The starting design is a 66-residue minibinder against the Surface-adhesin protein E-like domain-containing protein from Brevundimonas.

Target sequence: MLAILLAAALQTTAPQPDDHDLVLSSVGRFAVFADRTSLERDGEMVTIRALQVVEPGFEAGGRAYAGGWSNWRFDCAARTGDRLDFASLAEDGTEGPATPDSTPPAPVSPGGDMGDLFDIACAGARSEAETVTSVTAAVSRGRALLAELDGPGPTD

Starting binder: MRRRNMSKREQLKELFERIMAQLYFSPGGFEDYEGVDPDEMSEEELEAFLRQFPQLEEELEEILSQ

Modelled complex:
Amino acid sequence: MLAILLAAALQTTAPQPDDHDLVLSSVGRFAVFADRTSLERDGEMVTIRALQVVEPGFEAGGRAYAGGWSNWRFDCAARTGDRLDFASLAEDGTEGPATPDSTPPAPVSPGGDMGDLFDIACAGARSEAETVTSVTAAVSRGRALLAELDGPGPTD
Amino acid sequence: MRRRNMSKREQLKELFERIMAQLYFSPGGFEDYEGVDPDEMSEEELEAFLRQFPQLEEELEEILSQ
Repeated sequence: MLAILLAAALQTTAPQPDDHDLVLSSVGRFAVFADRTSLERDGEMVTIRALQVVEPGFEAGGRAYAGGWSNWRFDCAARTGDRLDFASLAEDGTEGPATPDSTPPAPVSPGGDMGDLFDIACAGARSEAETVTSVTAAVSRGRALLAELDGPGPTD
Repeated sequence: MRRRNMSKREQLKELFERIMAQLYFSPGGFEDYEGVDPDEMSEEELEAFLRQFPQLEEELEEILSQ
């Protein structure tokens, strides 16, 4: 009679924020950073995580977020992209559970968020590309960039 | 690992919040979910809504089997 499973008090440790290599990919609806420490290549197939940062005060489904992580697989020869999963990033920096994405691979158009991410994954970032090394820095920097897009619009 | 001391309804609402975030962060437009409020949905309505998303099937069945 061993009814007691010792649930280990150990929790899965999230990656430390300072261990990232986050390259700014694009700024638009999101400030998007490509995480080069996550990059894996197998021939023409590349996987890479991307962090999408949203403006302060954002909510979806009644819950506030700082952003979200998407794990992408690109076919660099066929120029297709496939989002493998998504995990939310809470305002306090907590990464939520990853949910698989069932959308099939789709063509990557030049330009826009997916096109810029594809170029980094498949061809590499330009040498002058902006980088940060933590999720906290990415959120702070991404929000500053998003605020710059909204800029002094009231004077127009 | 996160342990949940949550009712079935609260677990369904959490799954709703996750899928809504996933949809918002998806490429392309996201405009079809305005006005959907999980606090105004019954457990049956939440379940029916969540069954539309095959990526949630395993977690949804785990919640419903409690």

All structures and binding effects here are computed, not measured, and may be mistaken.

The binder docks mainly through its first helix. Its F25 lies among target F30, Q52, V54, F58, G67, G68 and F86, with Y24 alongside. Binder E17 forms a salt bridge with target R63, while R18, Q22 and the more distant Q55 meet the target's P97–P100 loop. Just past the helix, S26 and P27 reach target R83 and W72. Each variant is made from, and compared with, the best design so far, called the template.

## Variant 1: E17H

Scoring E17H suggests better binding to the target. Histidine still lies against target R63 and hydrogen-bonds through its backbone to Y65. It gives up the salt bridge, but binder E14, a turn earlier on the helix, now pairs with R63, so the arginine may benefit from having both a ring and a charge nearby. This becomes the template.

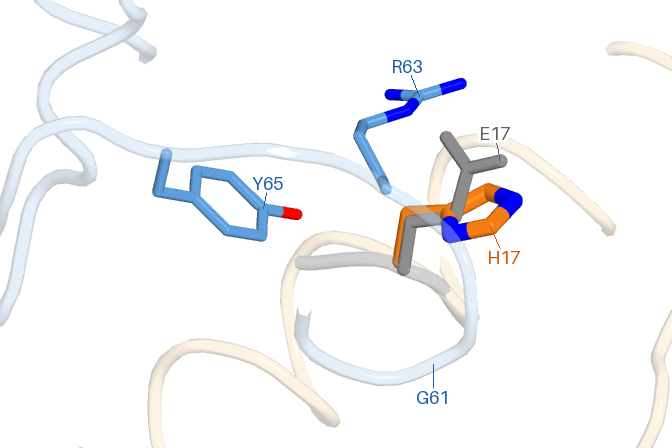
E17H near target G61, R63 and Y65, with the old side chain gray, the new one orange and target residues blue. Throughout, dashed lines are the polar contacts of just the one model drawn; a bond that most other predictions lack is treated as absent in the text.

## Variant 2: M20V, Q22N, V36L

Following M20V, Q22N and V36L, the modelled complex shows improved binding. On the helix, V20 finds target A60, where methionine had no steady partner. The shorter N22 lets go of target T99 and P100, stays on F86 and adds a hydrogen bond to R83. Loop position 36 makes no lasting contact either way. The credit cannot be divided, and all three substitutions enter the template.

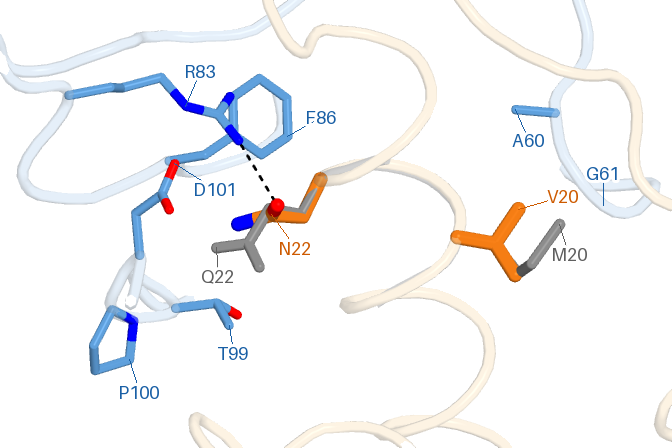
Q22N and M20V with target A60, R83, F86, T99 and P100.

## Variant 3: N5G

For the N5G variant, predicted affinity stays about level. Neither residue engages the target from this N-terminal loop, which probably explains the indifference. The template keeps N5.

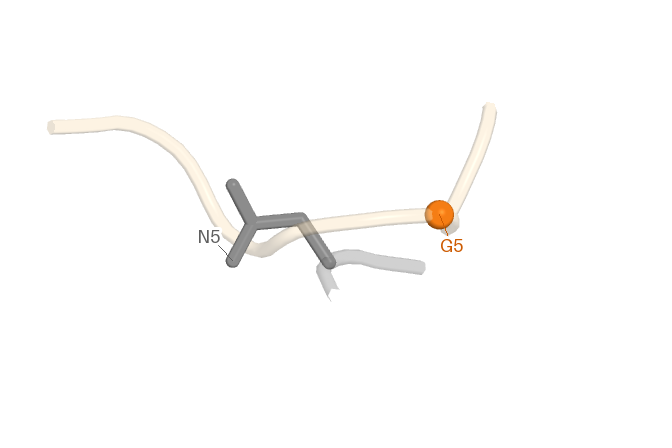
N5G, with no target residue close enough to draw.

## Variant 4: F25Y

With F25Y introduced, computed affinity falls sharply. Tyrosine keeps most of the ring's contacts, loses target F58 and adds a hydrogen bond to the G67 backbone. A snug, largely nonpolar pocket may have little room for a hydroxyl, or repay too little of the cost of taking it out of water. F25 stays.

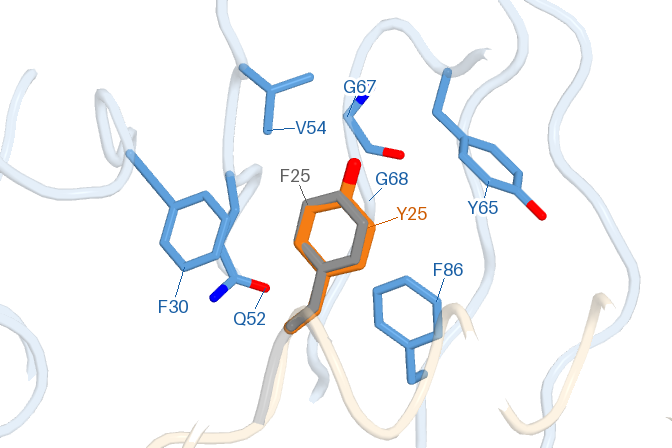
F25Y among target F30, Q52, V54, G67 and F86.

## Variant 5: N22T

With N22T applied, binding is predicted to be enhanced. Threonine drops the extra hydrogen bond to target R83 but keeps the backbone one, and it rests against both F86 and T99. The backbone of binder F25 also regains a bond to R83. A compact, branched side chain with a methyl group seems to suit this gap better than an amide. T22 joins the template.

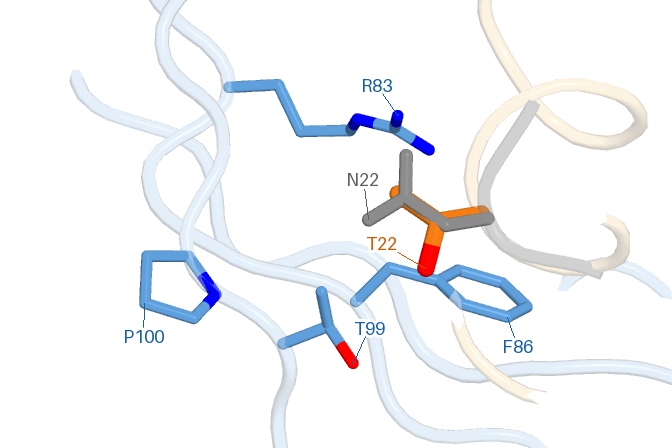
N22T with target R83, F86, T99 and P100.

## Variant 6: F25Q

Scoring F25Q suggests much poorer binding. Glutamine reaches most of the same pocket and hydrogen-bonds to the backbone of target G67 and G68, but binder T22 loses R83 and T99, and P27 leaves W72. Again, polar bonds appear to be poor payment for disturbing the ring's fit. The substitution is dropped.

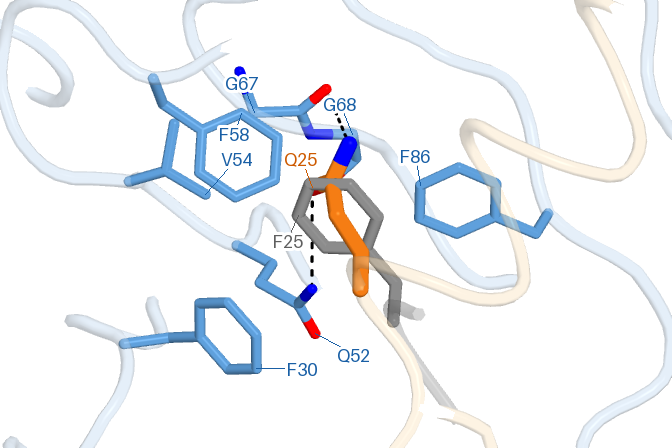
F25Q among target F30, V54, F58, G67, G68 and F86.

## Variant 7: R18H

Following R18H, the complex shows severely impaired binding in the prediction. From the helix, arginine lies along target P97 and hydrogen-bonds to T99 and the A98 backbone. Histidine merely rests on T99, and binder T22 and Q55 also lose contacts with this loop. The short ring probably lacks the reach to make those bonds. R18 is retained.

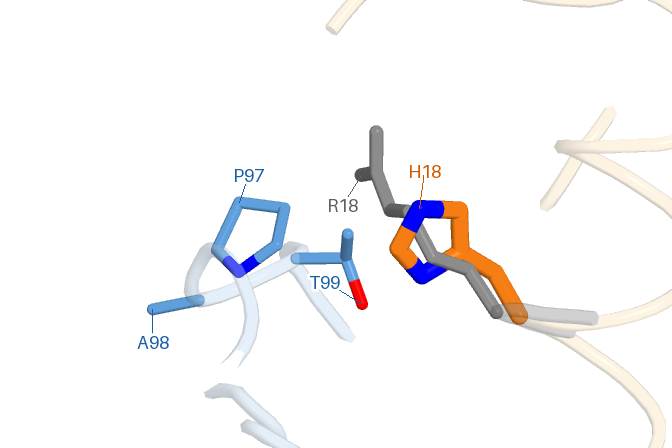
R18H beside target P97, A98 and T99.

## Variant 8: S26W

For the S26W variant, modelled affinity falls. Tryptophan spreads over target W72, R83 and T103, but serine's hydrogen bond to R83 disappears, and binder Q55 parts from target S102. The added surface apparently does not make up for the lost polar contacts at the helix exit. S26 remains.

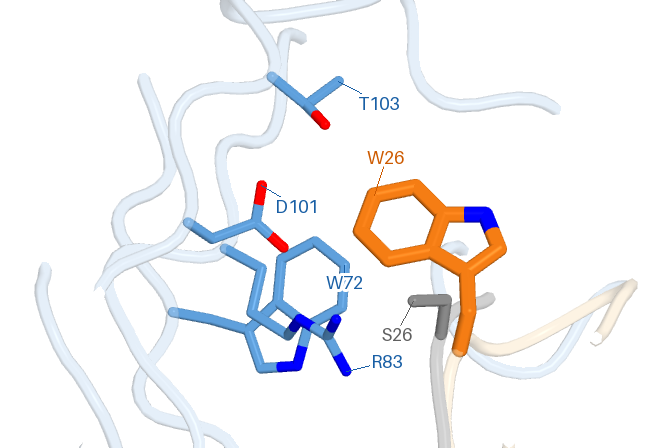
S26W with target W72, R83, D101 and T103.

## Variant 9: R18Q, E31D, E34I

With R18Q, E31D and E34I introduced, predicted affinity holds roughly steady. Unlike histidine, the flexible Q18 preserves the contact with target P97 and the hydrogen bond to T99, though not the bond to A98. In the binder's loop, D31 stays unengaged, while I34 newly meets target A60 and pairs backbones with G61. Gains and losses may cancel, so R18Q alone is not necessarily harmless. None is carried forward.

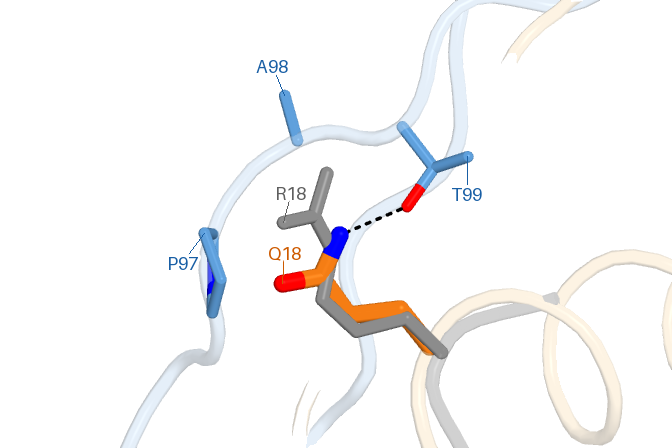
R18Q beside target P97, A98 and T99.

## Variant 10: Y24F

With Y24F applied, binding is expected to be maintained. The ring moves from target F30 and F58 to A60, while the backbone bond to R29 persists. The hydroxyl seems to contribute little. The template keeps Y24.

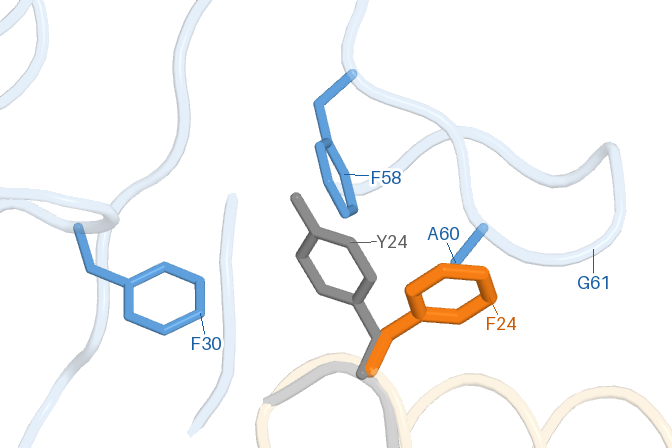
Y24F with target F30, F58, A60 and G61.

## Variant 11: F25E

Scoring F25E suggests far weaker binding. No reliable docked arrangement emerges, so the new contacts cannot be read. Replacing the ring with a carboxylate would put a charge among target F30, V54 and F86, which is likely to be very costly. The template is unchanged.

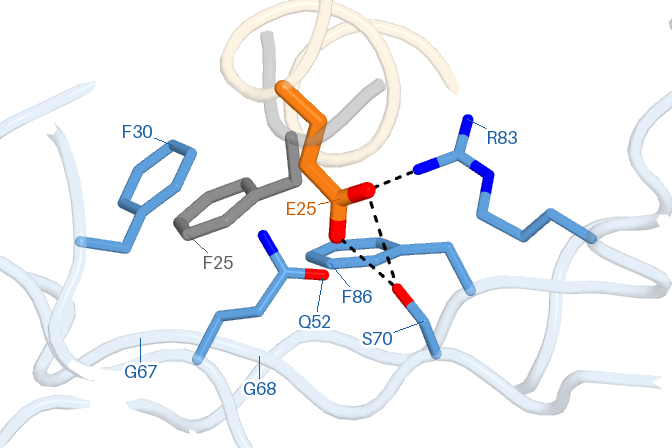
F25E with target F30, Q52, G67, G68 and F86.

## Variant 12: F30S

Following F30S in the binder's loop, the modelled complex shows essentially unchanged binding. This phenylalanine only grazes target R29, and serine has no steady partner. An aromatic residue at the rim evidently matters much less than one in the pocket. The substitution is not adopted.

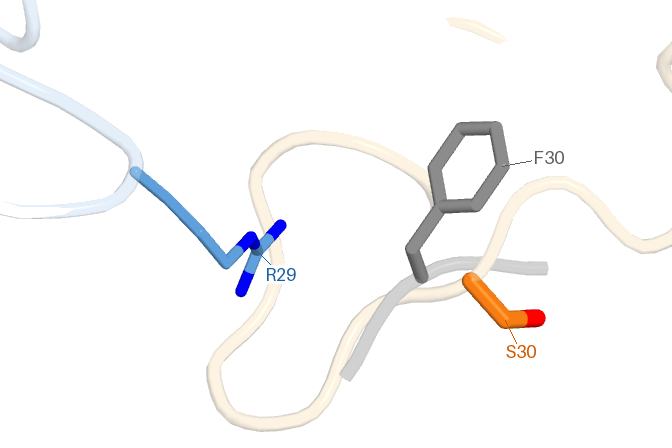
Binder F30S near target R29.

## Variant 13: R18Y, P27A, L56R

For the R18Y, P27A and L56R variant, computed affinity falls. Y18 lies on target G96 and P97 without arginine's hydrogen bonds, and A27 loses the contact with W72. R56 takes over the links to target P97, A98 and T99, but the binder shifts, and T22 loses its backbone bond to R83. Supplying an arginine from elsewhere may not preserve the docking geometry, though no single substitution can be blamed. All three are discarded.

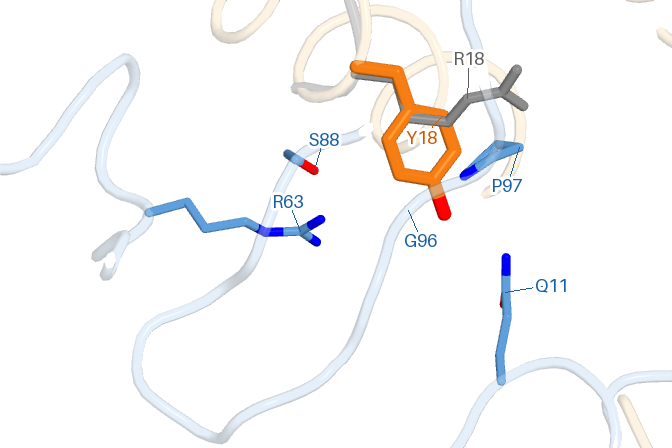
R18Y with target residues including G96 and P97, the old binder laid onto the new pose.

## Variant 14: L56E

With L56E introduced, expected affinity drops. Both side chains only brush the target near T99, but binder R18 loses target P97 and A98, and Q55 loses P100. The effect looks indirect: the new carboxylate may draw R18 away from its partners. L56 stays.

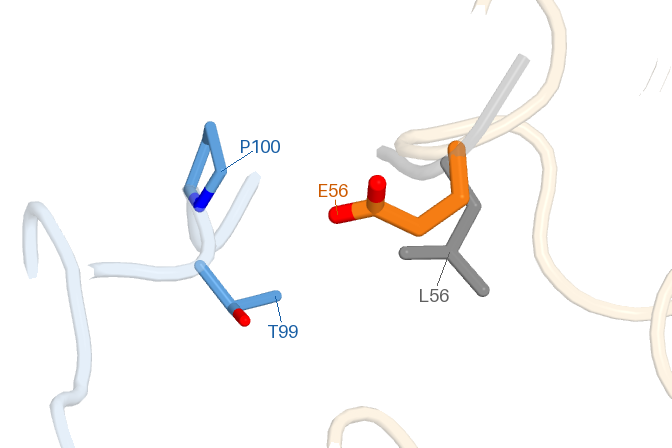
L56E near target T99 and P100.

## Variant 15: Y24F, S26W, P27E

With Y24F, S26W and P27E applied, predicted binding is greatly reduced. F24 rests on target R29 and F58. W26 bonds to S70 and lies across R83, D85, F86 and D101, while E27 abandons W72. Binder positions 22, 24, 25 and 26 all lose their hydrogen bonds to target R83 or R29. The fall exceeds that of S26W alone, so P27E or the combination probably unsettles the helix exit further. None is kept.

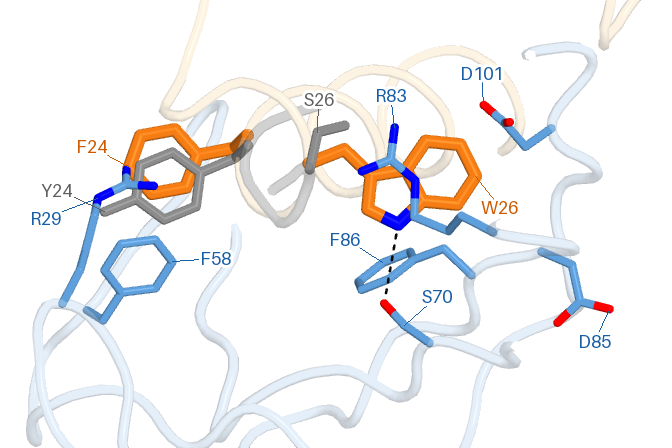
S26W and Y24F with target R29, F58, S70, R83, D85, F86 and D101.

## Variant 16: E34I, G35D, Q55N

Scoring E34I, G35D and Q55N suggests improved binding. Where glutamate was unengaged, I34 again sits on target A60 and pairs backbones with G61, which binder P38 now touches too. D35 has no steady partner. N55 trades target S102 for contact with T99 and a hydrogen bond to the P100 backbone, and L56 settles against T99. A closer fit to both target loops plausibly explains the gain, but no substitution is isolated. All three enter the template.

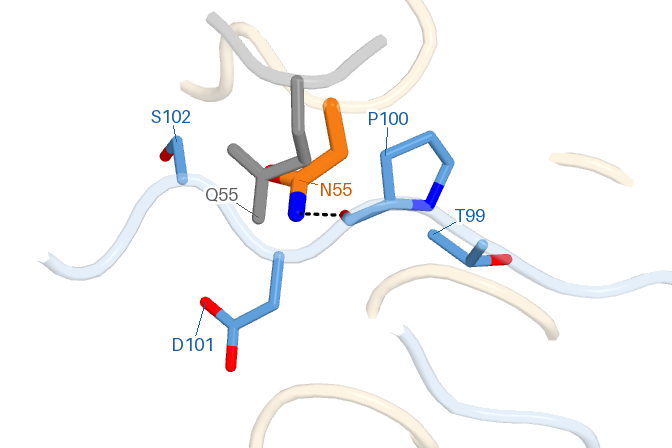
Q55N with target T99, P100, D101 and S102.

## Variant 17: E14Q, F16Y, F25L

Following E14Q, F16Y and F25L, the computed complex shows heavily impaired binding. Q14 cannot form the salt bridge with target R63, and Y16 loses a marginal contact with G61. L25 remains in the pocket and adds F58 and Y65, but no longer lies against target F30 or Q52 or bonds to R83. Leucine may fill the site less well than a flat ring, although the lost charge pair could also be responsible. The template stands.

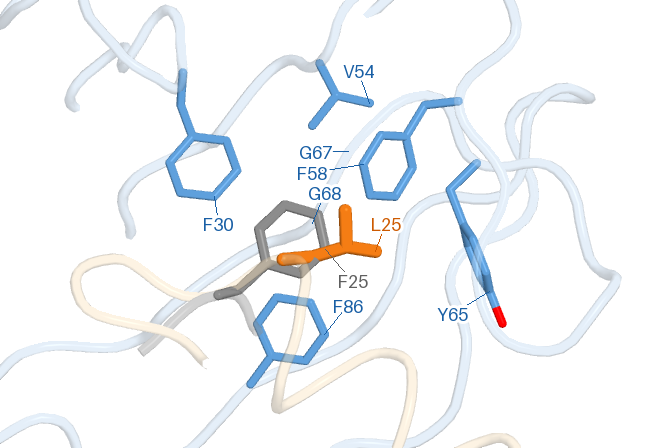
F25L among target F30, V54, F58, Y65, G67 and F86.

## Variant 18: L36S

For the L36S variant, modelled affinity stays about the same. Either residue only skims target G61 and G62, so this loop position seems to ask little of its side chain. L36 remains.

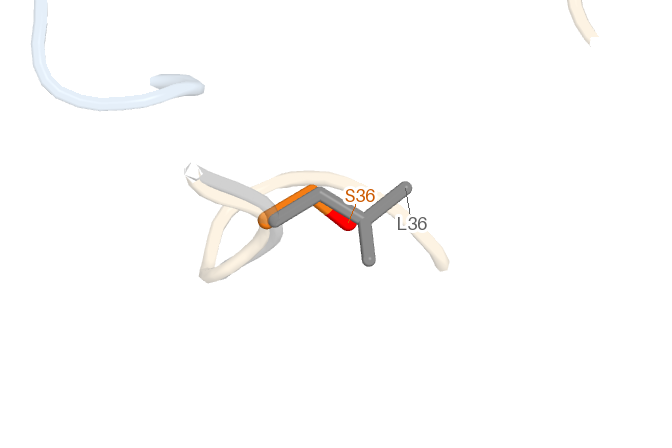
L36S, with no target residue near enough to show.

## Variant 19: Y24F

With Y24F introduced into the current template, predicted affinity again holds steady. This time the ring stays on target F30 and F58, and the backbone bond to R29 is lost. Either aromatic residue appears adequate, and Y24 is kept.

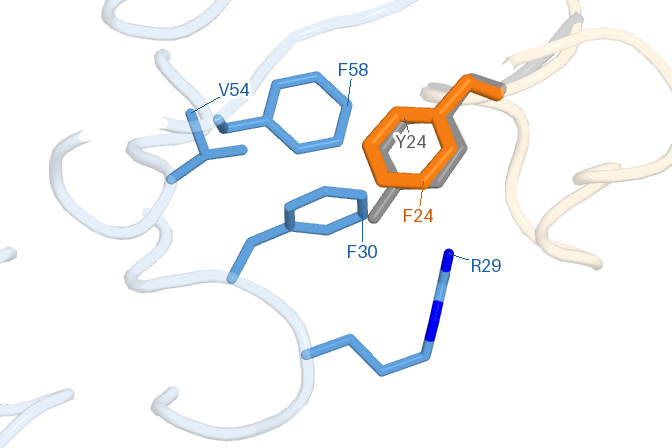
Y24F with target R29, F30, V54 and F58.

## The best design and what the target wants

The best design is variant 16, which differs from the start by E17H, M20V, Q22T, E34I, G35D, V36L and Q55N. It is predicted to bind far better than the start, with a confidently modelled interface.

Final binder: MRRRNMSKREQLKELFHRIVATLYFSPGGFEDYIDLDPDEMSEEELEAFLRQFPNLEEELEEILSQ

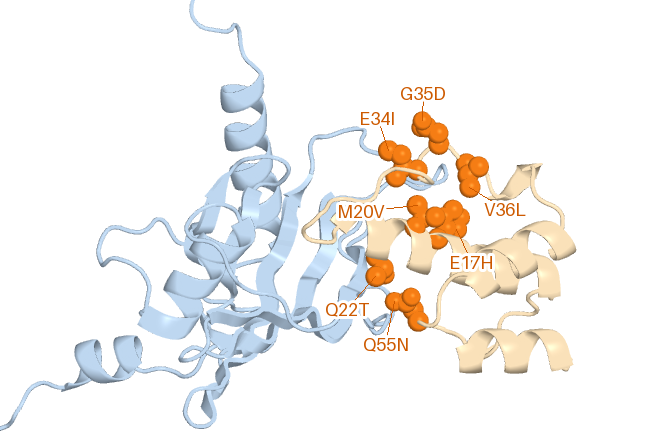
The whole final complex, with the target pale blue, the binder pale orange and side chains that differ from the start as orange spheres.

Above all, the predictions favor phenylalanine at binder position 25, seated among target F30, Q52, V54, G67 and F86. Beside it they favor compact threonine at 22, against target F86 and T99, and accept tyrosine or phenylalanine at 24. Position 18 appears to need a long, flexible hydrogen-bond donor, with arginine the best supported, to follow target P97–T99. Target R63 is well served by E14 together with H17, and the helix exit by small S26 and by P27 on target W72.

At the edges, the favored design places I34 and P38 on target A60–G61, and N55 and L56 on T99–P100, though their separate contributions are unknown. Binder positions 5, 30 and 36 tolerate the changes tried. The predictions argue against polar or charged groups at 25, rings at 18, tryptophan at 26 and glutamate at 56, and against new contacts that come at the expense of backbone hydrogen bonds to target R83.